# Nanobody substitutions against an HxsD-like protein

The target is an HxsD-like protein from a Myxococcales bacterium, possibly a single domain of it.

Target sequence: MTQLRFHRELYHPEAVAEALSAFAAYAELTRADDDDAIVVEVAPRYPRHARRIVGELQNYALAKTIDRGGAR

Starting nanobody binder, numbered sequentially along the chain: EVQLVESGGGLVQAGGSLRLSCVASGITGDLEWMAWYRQPPGNERDWVATILDDIPSYADSVKGRFTVSRDNAKNTLYLQMNSLEPEDTATYYCWDNDRRIWGQGTLVTVSS

A model of the two together, with the target as the first chain:
Amino acid sequence: MTQLRFHRELYHPEAVAEALSAFAAYAELTRADDDDAIVVEVAPRYPRHARRIVGELQNYALAKTIDRGGAR
Amino acid sequence: EVQLVESGGGLVQAGGSLRLSCVASGITGDLEWMAWYRQPPGNERDWVATILDDIPSYADSVKGRFTVSRDNAKNTLYLQMNSLEPEDTATYYCWDNDRRIWGQGTLVTVSS
């Protein structure tokens, strides 16, 4: 299980939501926000791909943030 | 040199079906993490479906209508598209996530 922090100054919240939707088949995703970040607990469903799933989720959220013109 | 070549696109009437293929050449190893994207005319590429090993994932707009699959013996990724709608009109691209390569695309046009 891995905790990811998507800092609100670096990630667009809708981009993070898109990433969570795209990766829901590959991991259990539990979202809890704090003042500075969207915080996601990631429990990969497939141990042999766990590191790749976590890494690609983050890459996807960043790519979609860039597509939206940045965090805001 | 690794290449992805899509095929199977064409003109189809709404409600129809089409099967796309993506053949990978020059590959060492398996096609473990593959995806389909589509680019409607004048728009960005949108994610359609992913397959990691044999585990598929789909965009909400295509769930229940599209099926992604893979045949590693043929180094081929497939997209079965059923109940096609005009908004499915796009150039469809194959993506190899591990090797970071795109195919050249195949055009699907769905007429009403």
């Amino acid at each position: 299980m891995t905790q990811l922090r998507f800092h609100r100054e670096l990630y667009h919240p809708e981009a993070v939501a898109e990433a969570l939707s795209a990766f829901a088949a590959y991991a259990e995703l539990t979202r809890a926000d704090d003042d500075d970040a969207i915080v996601v607990e990631v429990a990969p469903r497939y141990p042999r791909h766990a590191r790749r799933i976590v890494g690609e989720l983050q890459n996807y959220a960043l790519a979609k943030t860039i597509d939206r013109g940045g965090a805001r | 040199e690794v290449q992805l070549v899509e095929s199977g696109g064409g003109l189809v009437q709404a409600g129809g079906s089409l099967r796309l293929s993506c053949v990978a050449s020059g590959i060492t190893g398996d096609l473990e993490w593959m995806a389909w994207y589509r680019q409607p005319p004048g728009n960005e590429r949108d994610w359609v479906a992913t397959i990691l090993d044999d585990i598929p994932s789909y965009a909400d707009s295509v769930k229940g209508r599209f099926t992604v699959s893979r045949d590693n013996a043929k180094n081929t990724l497939y997209l079965q598209m059923n109940s096609l709608e005009p908004e499915d009109t796009a150039t469809y691209y194959c993506w190899d996530n591990d090797r970071r390569i795109w195919g050249q695309g195949t055009l699907v046009t769905v007429s009403s």

None of these binders has been made or tested, and all structures and binding effects are computed predictions.

## The CDR loops near target Glu56, Arg52 and Tyr26

Q: Is the N97G mutant predicted to enhance binding to the target?

A: No, predicted binding is essentially unaltered. In the template (the best design so far, here the starting nanobody), Asn97 of CDR3 only grazes target Glu56, and glycine makes no lasting contact. There seems to be little to lose here, and the template keeps asparagine.

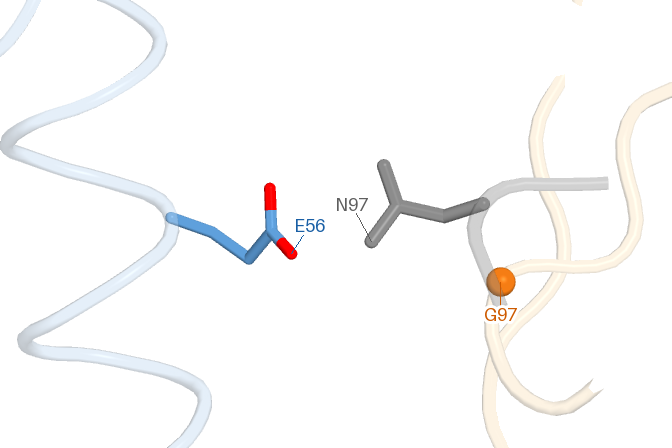
N97G beside target Glu56, with the old side chain in gray, the new one in orange and target residues in blue. Here and below, any dashes link polar atoms that lie close in one sampled model; a bond that most other predictions lack is treated as absent in the text.

Q: Does E32Q+L52H make the binder stick better in the model?

A: No, it makes predicted binding much worse. Binder Glu32, in CDR1, forms salt bridges with target Arg48 and Arg52, while binder Leu52, in CDR2, rests against target Tyr26, His49 and Ile53. The mutant has no reliable pose. Glutamine removes the charge that suits the arginines and histidine makes a greasy contact more polar, so either could be responsible.

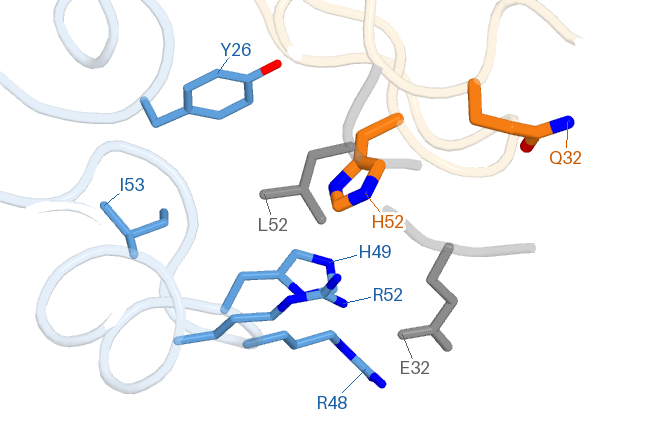
L52H and E32Q with target Tyr26, Arg48, His49, Arg52 and Ile53.

Q: Is the I51L+P56Y mutant expected to be a stronger binder?

A: No, it is expected to be weaker, and its position on the target is uncertain. Both CDR2 residues only brush the target, Ile51 at Tyr26 and Pro56 at Ala25 and Tyr26. Such light contacts do not explain the loss, though the pair may help shape the loop.

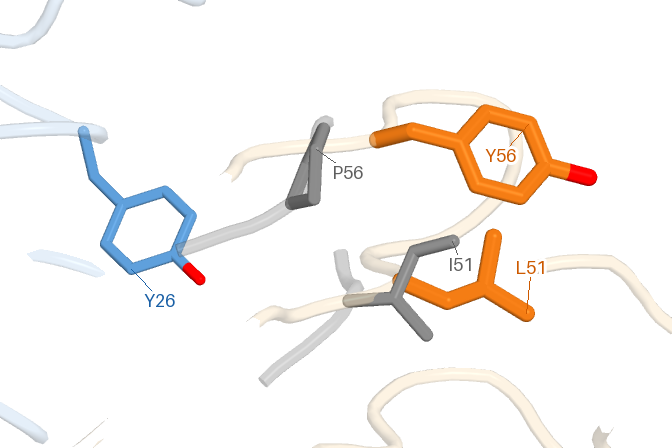
P56Y and I51L near target Tyr26.

Q: What happens to predicted binding if we go with D98W?

A: It gets weaker. Binder Asp98, in CDR3, forms a salt bridge with target Arg52, and with tryptophan there the model finds no dependable arrangement. A large neutral ring probably makes a poor replacement for a small acid facing an arginine.

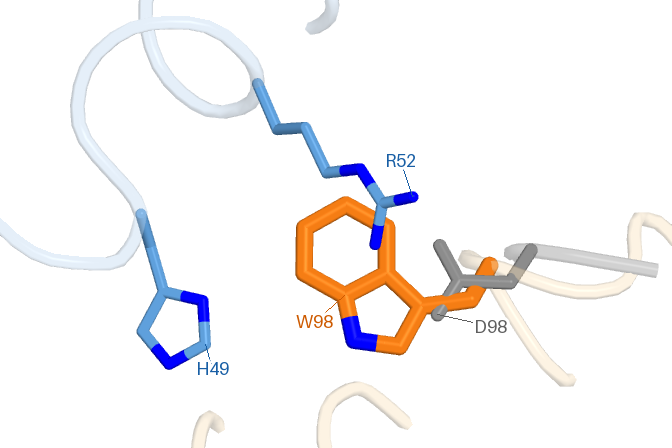
D98W with target His49 and Arg52.

Q: Does the L52F+R100E mutant enhance computed binding?

A: No, it reduces it, leaving the pose unresolved. Phenylalanine needs more room than binder Leu52 occupies among target Tyr26, His49 and Ile53. In CDR3, R100E puts an acid where arginine formed a salt bridge with target Glu56. Crowding and repulsion are both plausible, and this mutant cannot separate them.

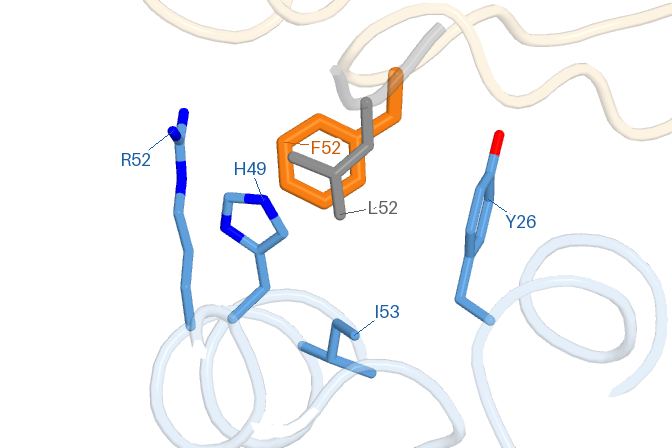
L52F among target Tyr26, His49, Arg52 and Ile53.

Q: Would I55W+S57F be expected to help the binder hold the target?

A: No, it makes predicted binding far worse. In CDR2, Ile55 lies against target Tyr26 and Tyr46, while Ser57 touches Tyr26 and hydrogen bonds to the backbone of target Ala22. Both also hydrogen bond to Tyr26 through their own backbones. The mutant cannot be placed with confidence, perhaps because the large rings crowd this close fit or because the serine hydroxyl is gone.

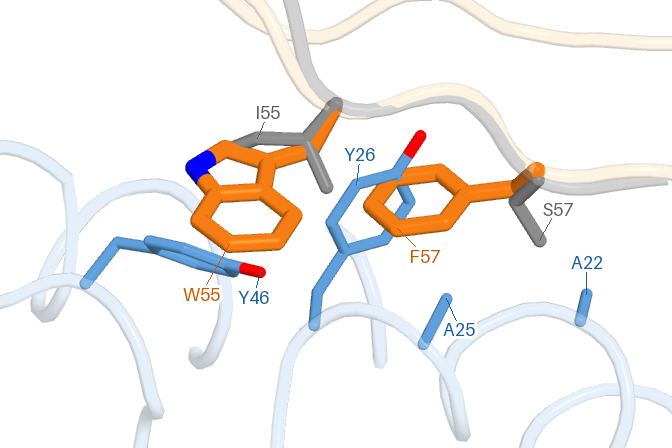
I55W and S57F, laid onto the template's pose, with target Ala22, Ala25, Tyr26 and Tyr46.

Q: Is the N97L mutant a stronger binder in the model?

A: No, it is predicted to be weaker, with no trustworthy pose. The faint contact between binder Asn97 and target Glu56 offers little explanation. Since glycine was tolerated, the trouble may be the added hydrophobic bulk beside a charged group more than the loss of asparagine.

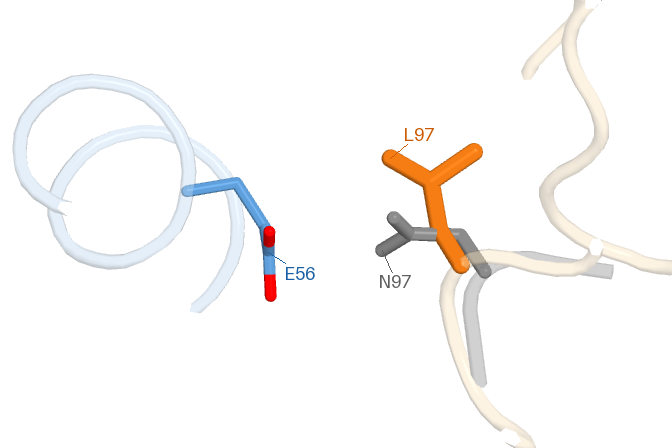
N97L beside target Glu56.

Q: What does the model expect if we go with L52E+R100L?

A: Predicted binding gets much weaker, and no clear pose emerges. Glutamate brings a charge to the spot where binder Leu52 meets target Tyr26, His49 and Ile53, and leucine cannot keep binder Arg100's salt bridge to target Glu56. Either could be costly. The template is still the starting nanobody.

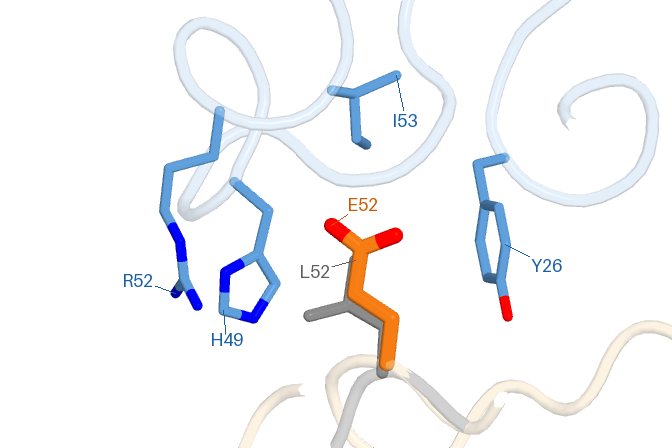
L52E, laid onto the template's pose, with target Tyr26, His49, Arg52 and Ile53.

## The helical surface around target Phe23 and Tyr60

Q: Is the T50F mutant predicted to enhance binding?

A: Yes, it enhances predicted binding greatly. Binder Thr50, in CDR2, touches only target Tyr26, to which its backbone also hydrogen bonds. Phenylalanine gives up that bond but reaches target Phe23 and Tyr60 as well as Tyr26. Binder Trp33 gains contact with Tyr26, while binder Ser57 loses its backbone bond to it.

The new ring appears to fill an aromatic patch that threonine is too short to cover, which would outweigh the lost hydrogen bonds. T50F joins the template.

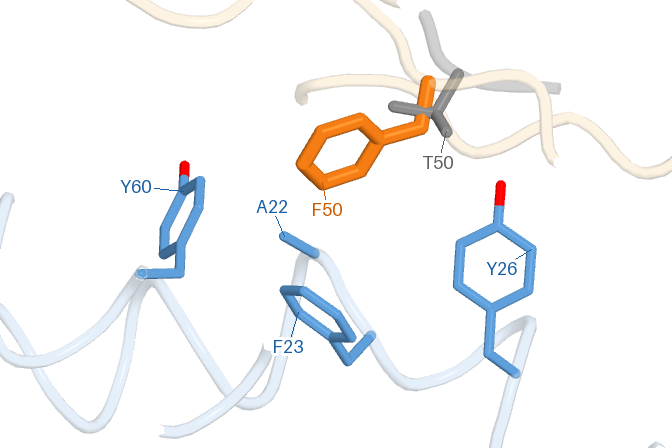
T50F with target Ala22, Phe23, Tyr26 and Tyr60.

Q: Does W33F+I55L make the binder stick better, according to the prediction?

A: Yes, it improves predicted binding. Binder Trp33, in CDR1, spreads across target Phe23, Tyr26, Arg52, Ile53 and Glu56, whereas phenylalanine keeps only Phe23 and Glu56. Binder Leu55 preserves isoleucine's contacts with target Tyr26 and Tyr46, including the backbone bond to Tyr26. Binder Ser57 regains its own backbone bond to Tyr26, although binder Asp98 now lies near the like charge of target Glu56.

A smaller ring may let CDR2 settle better, or leucine may simply fit better, so neither substitution can claim the gain alone. Both join T50F in the template.

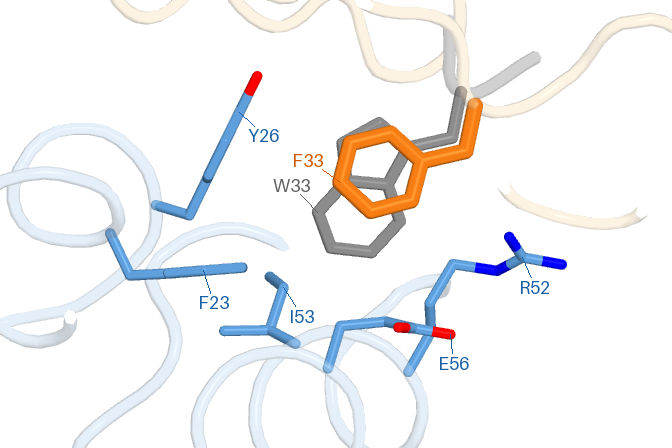
W33F with target Phe23, Tyr26, Arg52, Ile53 and Glu56.

Q: Is the F50T+N97T mutant computed to be a stronger binder?

A: No, it is computed to be far weaker. Binder Thr50 recovers its backbone bond to target Tyr26 but no longer reaches Phe23 or Tyr60. In this template, binder Asn97 hydrogen bonds to target Glu56, which threonine merely touches. The pose shifts: binder Phe33 trades target Phe23 for Ile53, and binder Leu52 picks up target Tyr46 and Ile53. Given the effect of T50F alone, losing the ring is a likely cause, though N97T may contribute.

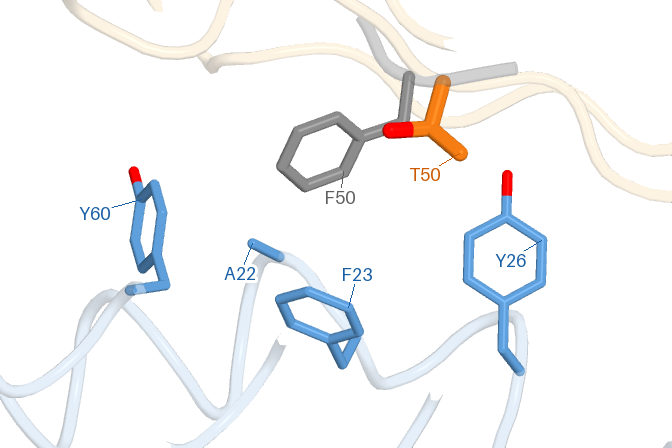
F50T with target Ala22, Phe23, Tyr26 and Tyr60.

## CDR2 along target Tyr26, and the CDR3 edge

Q: What happens to predicted binding with S57D?

A: It gets much weaker, and the binder has no well-defined placement. Binder Ser57 sits against target Tyr26 and hydrogen bonds to both that residue and the backbone of Ala22. Aspartate is larger and charged, and its side chain cannot donate a hydrogen bond, so it probably cannot take over the hydroxyl's role.

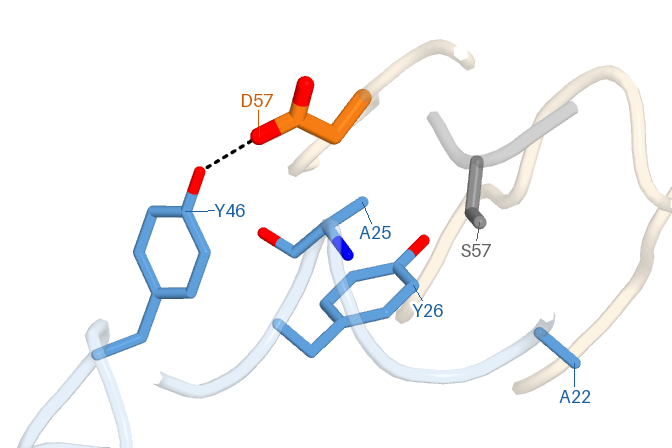
S57D with target Ala22, Ala25, Tyr26 and Tyr46.

Q: Does the I51L+L55P mutant enhance modelled binding?

A: No, it reduces it sharply, with no convincing pose. Binder Ile51 hardly meets target Tyr26, but binder Leu55 lies against Tyr26 and Tyr46 and makes a backbone hydrogen bond to Tyr26. Proline lacks a backbone NH and constrains the loop, which could undo that arrangement. I51L also appeared in an earlier weakened mutant, so it may share the blame.

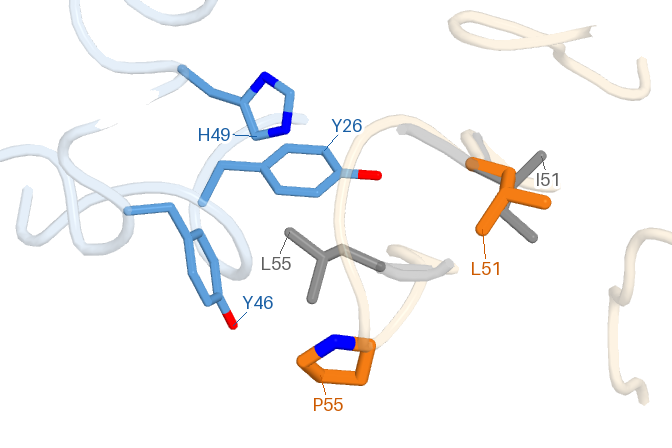
L55P and I51L, laid onto the template's pose, with target Tyr26, Tyr46 and His49.

Q: Would F50T+L55I be predicted to tighten the binder's grip?

A: No, it makes predicted binding far worse. Binder Ile55 keeps the same contacts as leucine, and binder Leu52 gains target Ile53. Binder Thr50 again touches and hydrogen bonds to target Tyr26 while leaving Phe23 and Tyr60 behind. This fits the idea that the ring at position 50 matters, and shows that Phe33 cannot sustain the gains by itself.

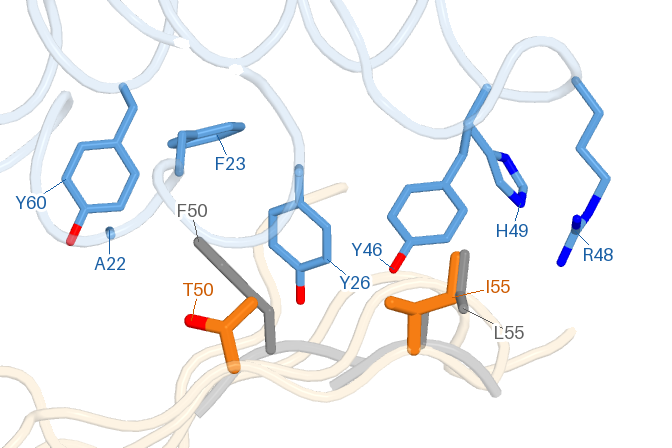
L55I and F50T with target Ala22, Phe23, Tyr26, Tyr46, Arg48, His49 and Tyr60.

Q: Is the F50Y mutant expected to bind more strongly?

A: No, it is expected to bind far more weakly. Tyrosine keeps binder Phe50's contacts with target Phe23, Tyr26 and Tyr60 and adds Ala22, so the contacts alone do not account for the drop. Its hydroxyl may crowd the site or be buried without a hydrogen bonding partner.

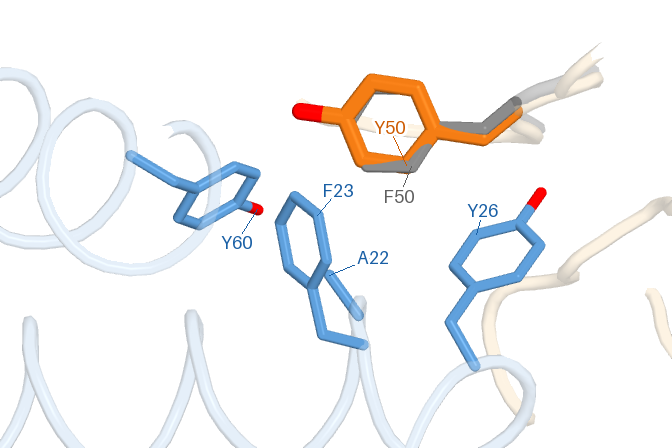
F50Y with target Ala22, Phe23, Tyr26 and Tyr60.

Q: What is the predicted effect of going with D98A+R100I?

A: Binding gets much weaker in the model. Binder Ala98 escapes the nearby charge of target Glu56 but loses the salt bridge to Arg52, and only skims Asn59. Binder Arg100, which in this template just brushes Asn59, becomes an isoleucine touching target Ala63.

The pose shifts, with binder Tyr37 hydrogen bonding to target Tyr60 and touching Lys64, and binder Phe50 reaching Ala22. Binder Leu52 loses target His49, and binder Ser57 loses its bond to Ala22. The missing salt bridge may have anchored the old pose, but R100I could matter too.

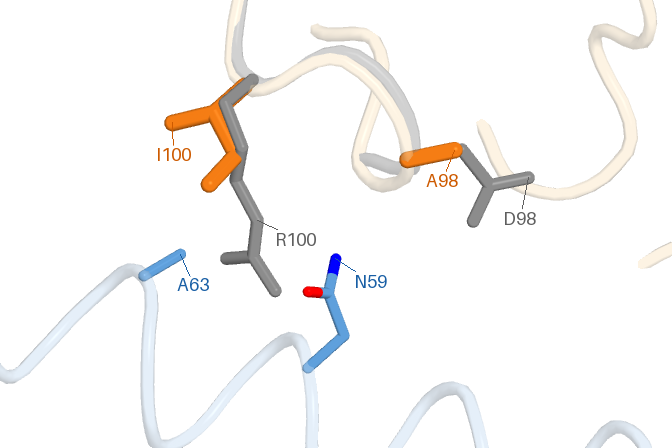
D98A and R100I with target Asn59 and Ala63, the template laid onto the new pose.

Q: Is the L52N+L55A mutant predicted to enhance binding?

A: No, it greatly reduces predicted binding, and the pose becomes uncertain. In the template, binder Leu52 contacts target Tyr26, His49 and Arg52, while binder Leu55 covers Tyr26 and Tyr46. Polar asparagine and short alanine both remove hydrophobic surface around Tyr26, a likely reason for the loss.

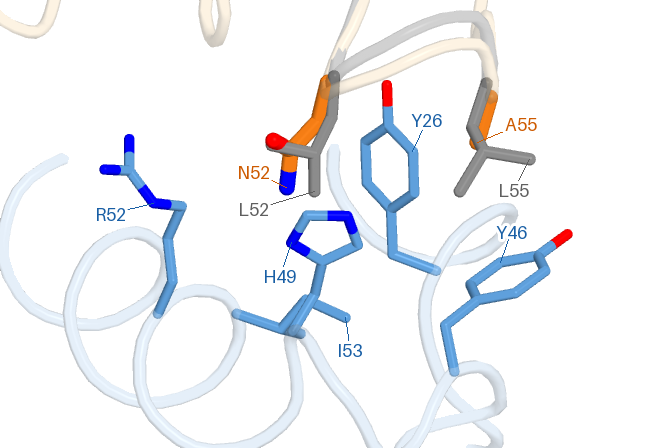
L52N and L55A, laid onto the template's pose, with target Tyr26, Tyr46, His49, Arg52 and Ile53.

## The interface as a whole

The best design carries W33F+T50F+I55L. It is predicted to bind far better than the starting nanobody, with moderate confidence in the modelled interface.

Final sequence: EVQLVESGGGLVQAGGSLRLSCVASGITGDLEFMAWYRQPPGNERDWVAFILDDLPSYADSVKGRFTVSRDNAKNTLYLQMNSLEPEDTATYYCWDNDRRIWGQGTLVTVSS

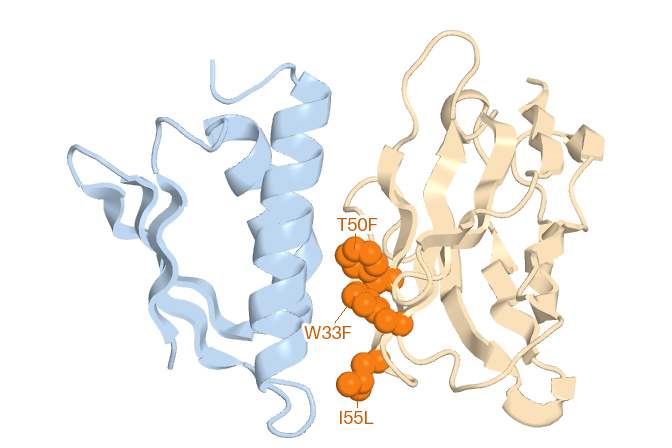
The whole final complex, with the target in pale blue, the binder in pale orange and the side chains that differ from the start as orange spheres.

The predictions favor a binder that covers the target's aromatic patch. The clearest preference is for phenylalanine at binder position 50, against target Phe23, Tyr26 and Tyr60, where both threonine and tyrosine do much worse. Phenylalanine at 33 and leucine at 55 are favored as a pair. Around target Tyr26, the models suggest medium-sized aliphatic side chains at binder positions 52 and 55, and a small hydroxyl at 57 to bond with the backbone of target Ala22. Binder Trp47 against target Ala22 and binder Asp53 bonded to target His49 also form part of the interface, but neither is varied here.

At the polar edge, the predictions favor keeping acids at binder positions 32 and 98 opposite target Arg52, and asparagine at 97 beside target Glu56. They argue against aspartate at 57, tryptophan at 98 and leucine at 97. On the less direct evidence of paired substitutions, they also discourage polar or bulkier residues at 52, tryptophan, proline or alanine at 55, a ring at 57, and disturbing binder Ile51 or Pro56.